Side-chain replacements in a nanobody designed against a phosphopantetheinyl transferase

The starting design was a 125-residue nanobody (VHH) modelled against the phosphopantetheinyl transferase (holo-ACP synthase) of Desulfosalsimonas propionicica. All structures and binding effects here are model predictions, and experiments might show something different.

Target sequence: MPAVGNDVVDLWADGACGKSRDKRFVCRVLTASEQNRLAESQNPDACLWAMWAAKEAAYKAVSRIFPDISAWPGRYETVFDQAGPARQCAGTVSTPQGAVRMHLDWDENRVHCLGLIGSAGLWQDVTADVLEPAVDVHPEIQPSAKQLSAAARTAAAAAIALHTGLPHALVKIERSRVCQRSAPPVVQINGIEEKIPVSLSHHGRFAAFAFLAPLQAQFAAMCS

Starting nanobody: QVQLVETGGGLVQTGGSLRLSCKASGRTISTDIMGWFRQAPGKERDFVAKIGAGAGSTTYADSVKGRFTISRDNASNMVYLLMNNLKPEDTAVYYCAALGRSRGPGGFRLFRFYWGQGTQVTVSS

Backbone model:
Amino acid sequence: MPAVGNDVVDLWADGACGKSRDKRFVCRVLTASEQNRLAESQNPDACLWAMWAAKEAAYKAVSRIFPDISAWPGRYETVFDQAGPARQCAGTVSTPQGAVRMHLDWDENRVHCLGLIGSAGLWQDVTADVLEPAVDVHPEIQPSAKQLSAAARTAAAAAIALHTGLPHALVKIERSRVCQRSAPPVVQINGIEEKIPVSLSHHGRFAAFAFLAPLQAQFAAMCS
Amino acid sequence: QVQLVETGGGLVQTGGSLRLSCKASGRTISTDIMGWFRQAPGKERDFVAKIGAGAGSTTYADSVKGRFTISRDNASNMVYLLMNNLKPEDTAVYYCAALGRSRGPGGFRLFRFYWGQGTQVTVSS
Repeated sequence: MPAVGNDVVDLWADGACGKSRDKRFVCRVLTASEQNRLAESQNPDACLWAMWAAKEAAYKAVSRIFPDISAWPGRYETVFDQAGPARQCAGTVSTPQGAVRMHLDWDENRVHCLGLIGSAGLWQDVTADVLEPAVDVHPEIQPSAKQLSAAARTAAAAAIALHTGLPHALVKIERSRVCQRSAPPVVQINGIEEKIPVSLSHHGRFAAFAFLAPLQAQFAAMCS
Repeated sequence: QVQLVETGGGLVQTGGSLRLSCKASGRTISTDIMGWFRQAPGKERDFVAKIGAGAGSTTYADSVKGRFTISRDNASNMVYLLMNNLKPEDTAVYYCAALGRSRGPGGFRLFRFYWGQGTQVTVSS
């Protein structure tokens, strides 16, 4: 069963800048191998948050399939395969339930990691974006968590609507209230829950999303 | 860095017309699905129109069919929205959007979604 996760970290947000020097945190969240990678990095904050984002993205993907999987960062290990084009990297994250494929990109302001469960060919069906919501034209003014969450949901729904051609009003991204308080987001089209894996993230100035759907896929709502 | 910049918004009377333009920089949009969305005050952002890659087909929200026309000029890296017979209900911030492939890990391409900054359209009664 394919799944997708994503995580974004604002490198300049409170609690993020300088966190690579917090030895207690580093020892708690990174494996020994990852700590060695951090020690060799010319940009320790970006390196720390890249590995953190990778673990979070992997957890979000794997917990869709295995809801009881441990969220403890020490059970996840990021392995980089190859540097991609400028500021990109591919690799895997080892989890208690197997490896998750990852794609990482970053710049001087943020890191963003995608996690994918499934064949490598499924990357062609992943849609993703990182947003800096327009309410703020000044870098030091940060949106609220509510505003960021809404921006992520709005952008994901808009991308799905653009992908399908359905009116945006028919595309909703909701959380289940029947099973758990913190149930993962689901895509509904015209009130029908679709099997479109979706992941939302926000931090600092940024919101992000990823979803997994083939281009021109037929959806249940479109067939009725 | 990819940027989509909307222009052509403004104040117009009911029944009037406007043409919105979207200029893309940082990528060639000829292979992208391009679209327009709008957000009225207090409402969620809503789909208006899309145009497929190349000589791709067009799709419109029911509320704008027959009144709005999306088009593209790939040579100038532009997308347009011609809005005729405007109504007060069309008052919104209009956003250009692109859904296009970028290189991903292992040589595979993945879709990236891009927004513009928006342009205000106000239709007076």

Numbering runs sequentially along each chain, with no antibody scheme. The binder's CDR3 lay along a target strand, where F111 and F113 made backbone hydrogen bonds to the stretch from V126 to A128, and binder R112 formed a salt bridge with target D105. Alongside, binder I33, F37, K50, L99 and F113 gathered around L162 on a target helix. Framework residues R45, D46 and F47 met the target between G165 and A169.

1. R109→F, in CDR3, had a positive predicted effect. The arginine had held target Q124 through a backbone-to-backbone hydrogen bond, which phenylalanine preserved, while binder R45 lost its backbone bond to target H168. These contacts do not explain the gain, though they show how a main-chain bond can survive a very different side chain. This mutant became the running best.

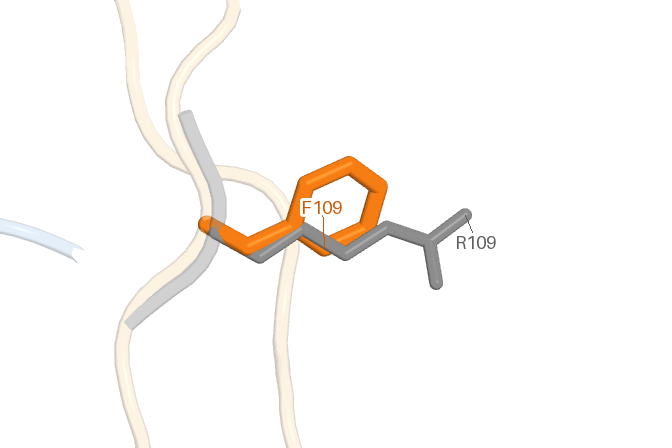
R109→F, with no target residue near enough to draw; close-ups show the old side chain in gray, the new one in orange and target residues in blue. Only one of the repeated predictions is pictured each time, with dashes for its possible hydrogen bonds; only those that persist from model to model count as bonds in the text.

2. With L110→E, the modelled interface deteriorated sharply. Leucine had rested against target V126, and the glutamate mutant could not be placed reliably on the target. A likely reason is the cost of taking a carboxylate out of water and setting it against a hydrophobic surface. Leucine stayed.

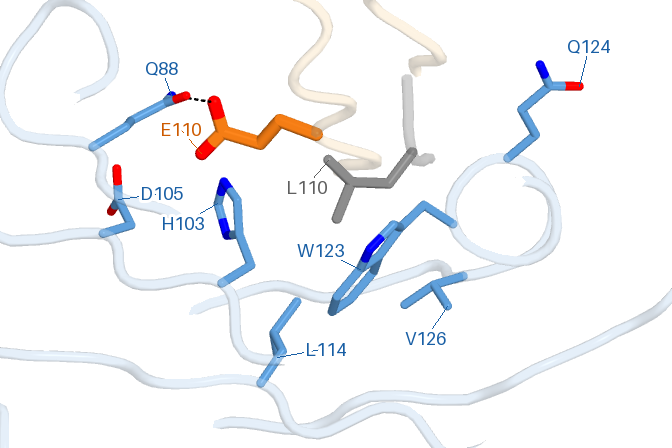
L110→E with nearby target residues, including H103, L114, W123 and V126.

3. The pair I33→V and L99→A was computed to be strongly unfavorable and was dropped. I33 in CDR1 had packed against target L162, and L99 in CDR3 against L162 and H163. No dependable pose emerged for the mutant. Shortening both side chains probably left the helix poorly covered, but their separate costs are unknown.

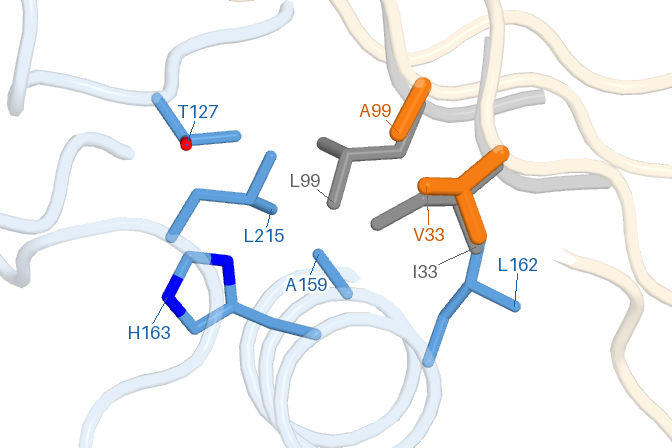
I33→V and L99→A beside target T127, A159, L162, H163 and L215.

4. Combining L110→V with F113→R greatly reduced predicted binding. L110 had touched target V126, while F113 had covered a nonpolar patch made of target A158, A159, L162 and F209. The mutant's position on the target was uncertain, and it was discarded. Arginine seems poorly suited to that patch, although the shorter reach of valine may also have mattered.

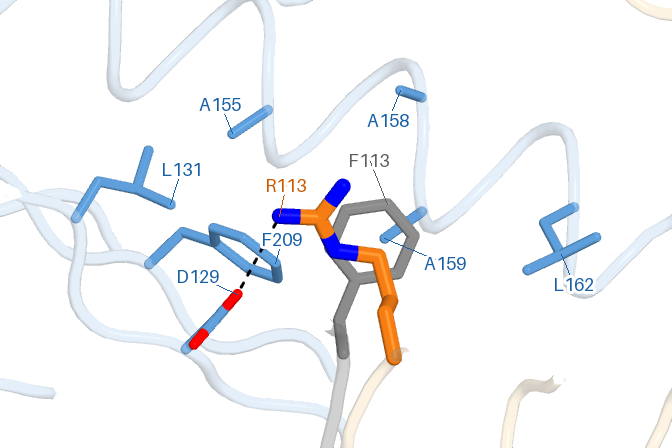
F113→R among target residues including D129, A158, A159, L162 and F209.

5. A97→R, at the base of CDR3, underperformed in silico by a wide margin. Alanine had only grazed target L162, yet with arginine there was no convincing bound arrangement. A light contact need not mean spare room, and a long, charged side chain may have crowded the packing around the helix. The running best kept alanine.

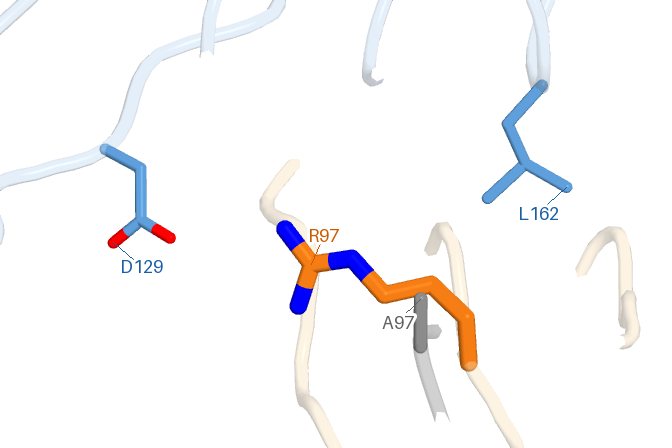
A97→R near target D129 and L162.

6. The predicted effect of I33→D with K50→S was strongly negative. Both original residues had leaned on target L162, and K50 in CDR2 had also hydrogen-bonded to its backbone and contacted G165. The mutant gave no trustworthy pose and was set aside. Aspartate would put a charge beside a leucine, and serine probably lacks the length to do lysine's job, so either could be responsible.

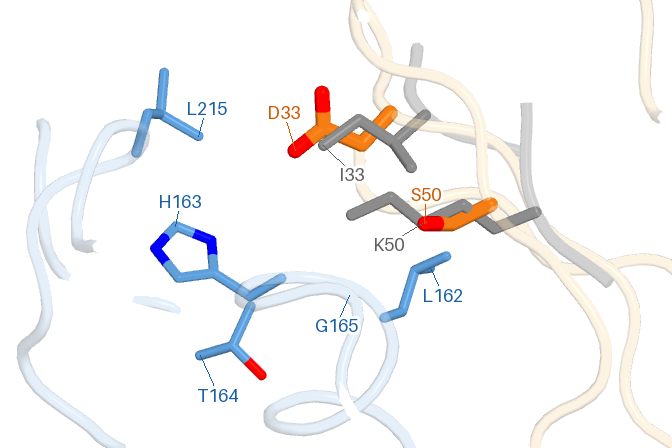
I33→D and K50→S with target L162, H163, T164, G165 and L215.

7. After T59→Q in CDR2, predicted binding was essentially unchanged. Threonine had brushed target G165, and glutamine extended that faint contact to L166 and P167 in the same loop. Reaching more residues without packing firmly apparently added little, and threonine was retained.

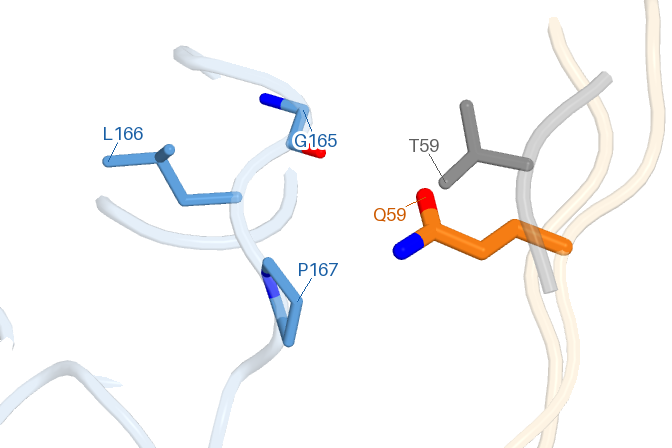
T59→Q next to target G165, L166 and P167.

8. Replacing two residues, I33→F and R112→N, left predicted binding much reduced. I33 had sat against target L162, and R112 had paired with target D105. The new complex was too uncertain to read contacts from. Phenylalanine may have been too bulky, and neutral asparagine cannot form a salt bridge, but this mutant does not separate the two explanations. Neither replacement was kept.

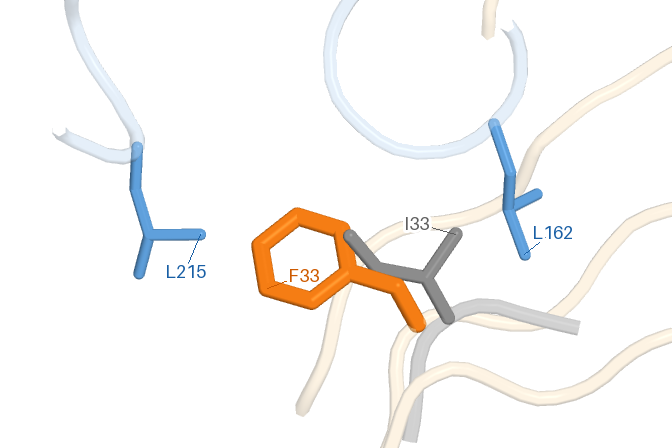
I33→F alongside target L162 and L215.

9. With F111→W in CDR3, the modelled interface improved. Tryptophan kept the backbone bonds to target V126 and A128 and the packing against T127 and H163. It added packing against V126 and a hydrogen bond to the Q124 backbone. Elsewhere, binder F37 reached target A161, and binder D46 bonded to the backbone of A169. The indole offers a broader face than phenylalanine, plus a hydrogen-bond donor, which plausibly suited this space between strand and helix. The running best now carried F109 and W111.

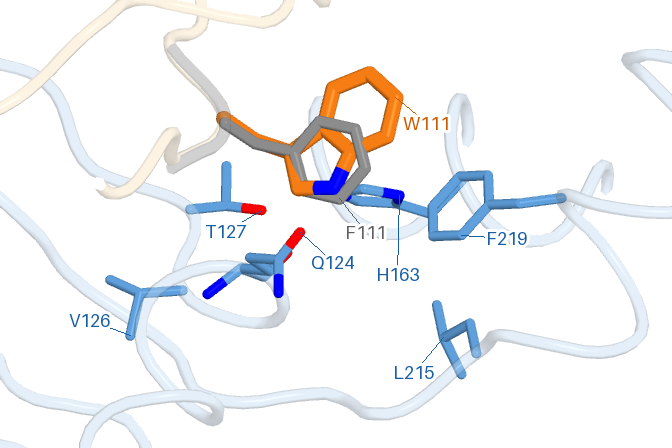
F111→W surrounded by target Q124, V126, T127, H163, L215 and F219.

10. L99→W was computed to be highly unfavorable. Leucine had fitted against target L162 and H163, whereas the tryptophan mutant found no reliable placement. The large ring probably overfilled a spot where binder W111 also contacted H163. Taken with the earlier alanine double mutant, this suggests a preference for medium size, and leucine remained.

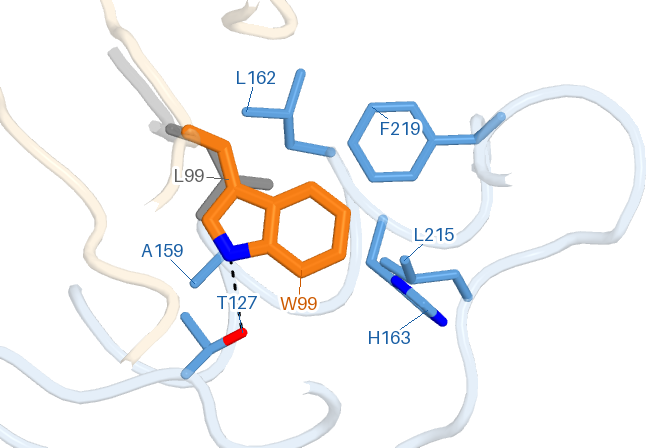
L99→W with target residues including T127, A159, L162 and H163.

11. The CDR3 replacement G106→M had a large negative predicted effect and was not adopted. Methionine only skimmed target A90, just as glycine had, while binder F108 lost its packing against target A120 and G121. Glycine allows backbone shapes that other residues resist, so the replacement may have disturbed the loop while gaining nothing in return.

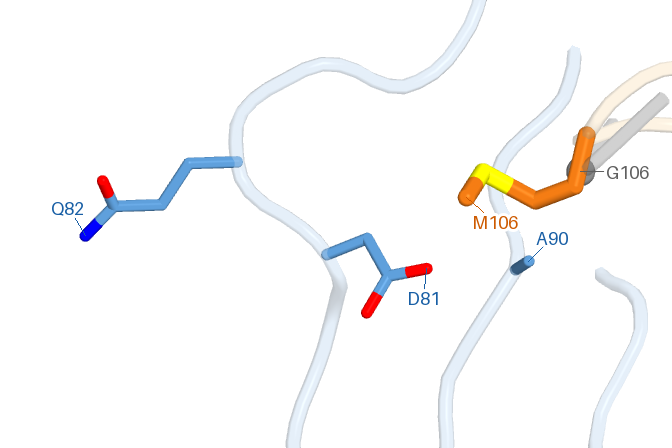
G106→M near target D81, Q82 and A90.

12. A mutant carrying G104→Q and W111→T heavily underperformed the running best in silico. G104 had lain at the edge of target P85 and Q88, and glutamine instead packed against H103 and hydrogen-bonded to it. T111 retained the backbone bonds to target V126 and A128 and the T127 contact, but lost the Q124 bond and the packing against V126 and H163. Binder P105 and F108 also lost packing, although D46, F47 and K50 gained contacts. The gains apparently could not offset losing the indole, the glycine's flexibility, or both, and the pair was rejected.

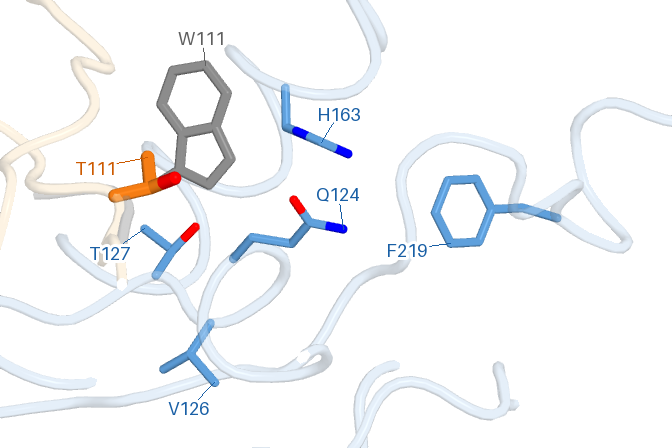
W111→T with target Q124, V126, T127, H163 and F219.

13. R112→F reduced predicted binding. The salt bridge to target D105 gave way to a glancing contact with A128. Binder K50 gained a bond to the target H163 backbone and binder L110 packed against W123, but these did not compensate. This single replacement gave the clearest sign that the charge pair was useful, and arginine stayed.

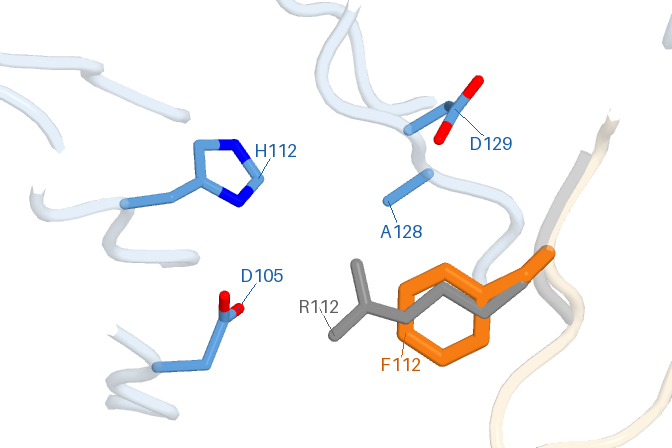
R112→F beside target D105, H112, A128 and D129.

14. Together, F108→I and L110→F outperformed the running best in silico. F108 had contacted target A120, G121 and W123, whereas isoleucine settled against H103 and W123. L110 had by now been only loosely touching target H103, L114, W123 and V126, and phenylalanine packed closely against H103, L114 and V126. Binder K50 and F113 gained bonds to the backbones of target H163 and A128, respectively, while binder D46, F47 and P105 gave up some contact. The larger ring may have filled the space over the target's strands better, but the credit belongs to the pair. Both were carried forward.

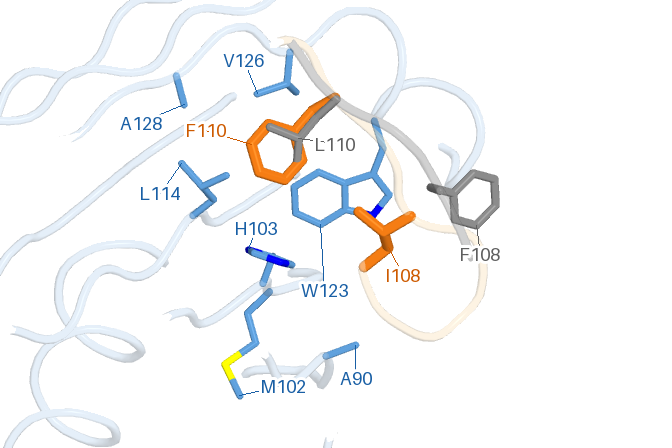
F108→I and L110→F with target residues including H103, L114, W123 and V126.

15. With G35→M and R112→Y, the modelled interface deteriorated severely. G35 in CDR1 had been just within reach of target L162, and R112 had still been paired with target D105. No credible pose was obtained. Tyrosine removed the positive charge, and methionine may have crowded the binder's own residues around L162, though their shares of the loss are unknown. The running best stood.

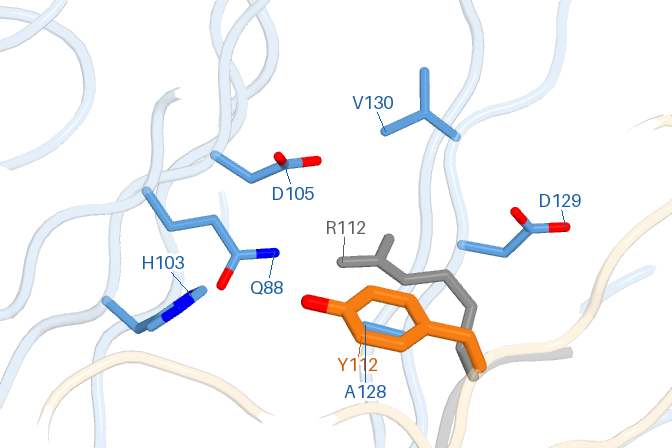
R112→Y with target Q88, H103, D105, A128, D129 and V130.

The best design overall was mutant 14, which carried F108→I, R109→F, L110→F and F111→W. Its predicted binding was greatly improved over the start, and its interface was modelled with confidence.

Final nanobody: QVQLVETGGGLVQTGGSLRLSCKASGRTISTDIMGWFRQAPGKERDFVAKIGAGAGSTTYADSVKGRFTISRDNASNMVYLLMNNLKPEDTAVYYCAALGRSRGPGGIFFWRFYWGQGTQVTVSS

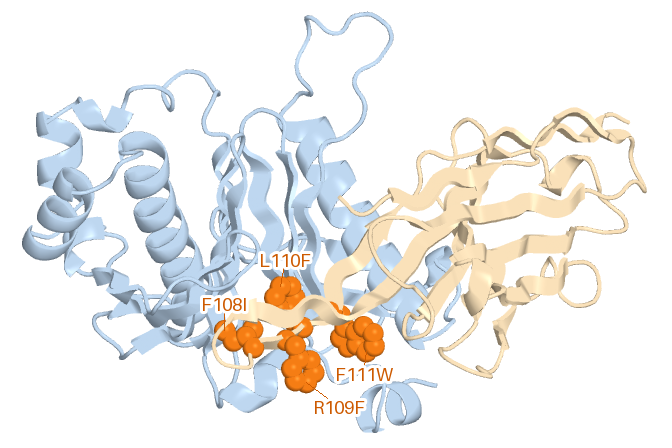
The whole final complex, with the target in pale blue, the binder in pale orange and side chains that differ from the start as orange spheres.

For this target, the predictions favor a CDR3 that pairs its backbone with the strand from V126 to A128 and covers the neighboring surface with hydrophobic side chains. On the binder, that meant tryptophan at 111, between target T127 and H163, and isoleucine at 108 together with phenylalanine at 110, over target H103, L114, W123 and V126. Phenylalanine was also preferred to arginine at 109, for no evident structural reason. The predictions further support keeping arginine at 112, opposite target D105.

Around target L162, they favor the original fit of binder I33, K50, L99 and F113, with small residues at 35 and 97, although only positions 97 and 99 were tested alone. Position 59 tolerated glutamine without benefit. The changes they argue against are new charges on the nonpolar patches, added or removed bulk around L162, loss of the salt bridge, and a large side chain in place of binder G106.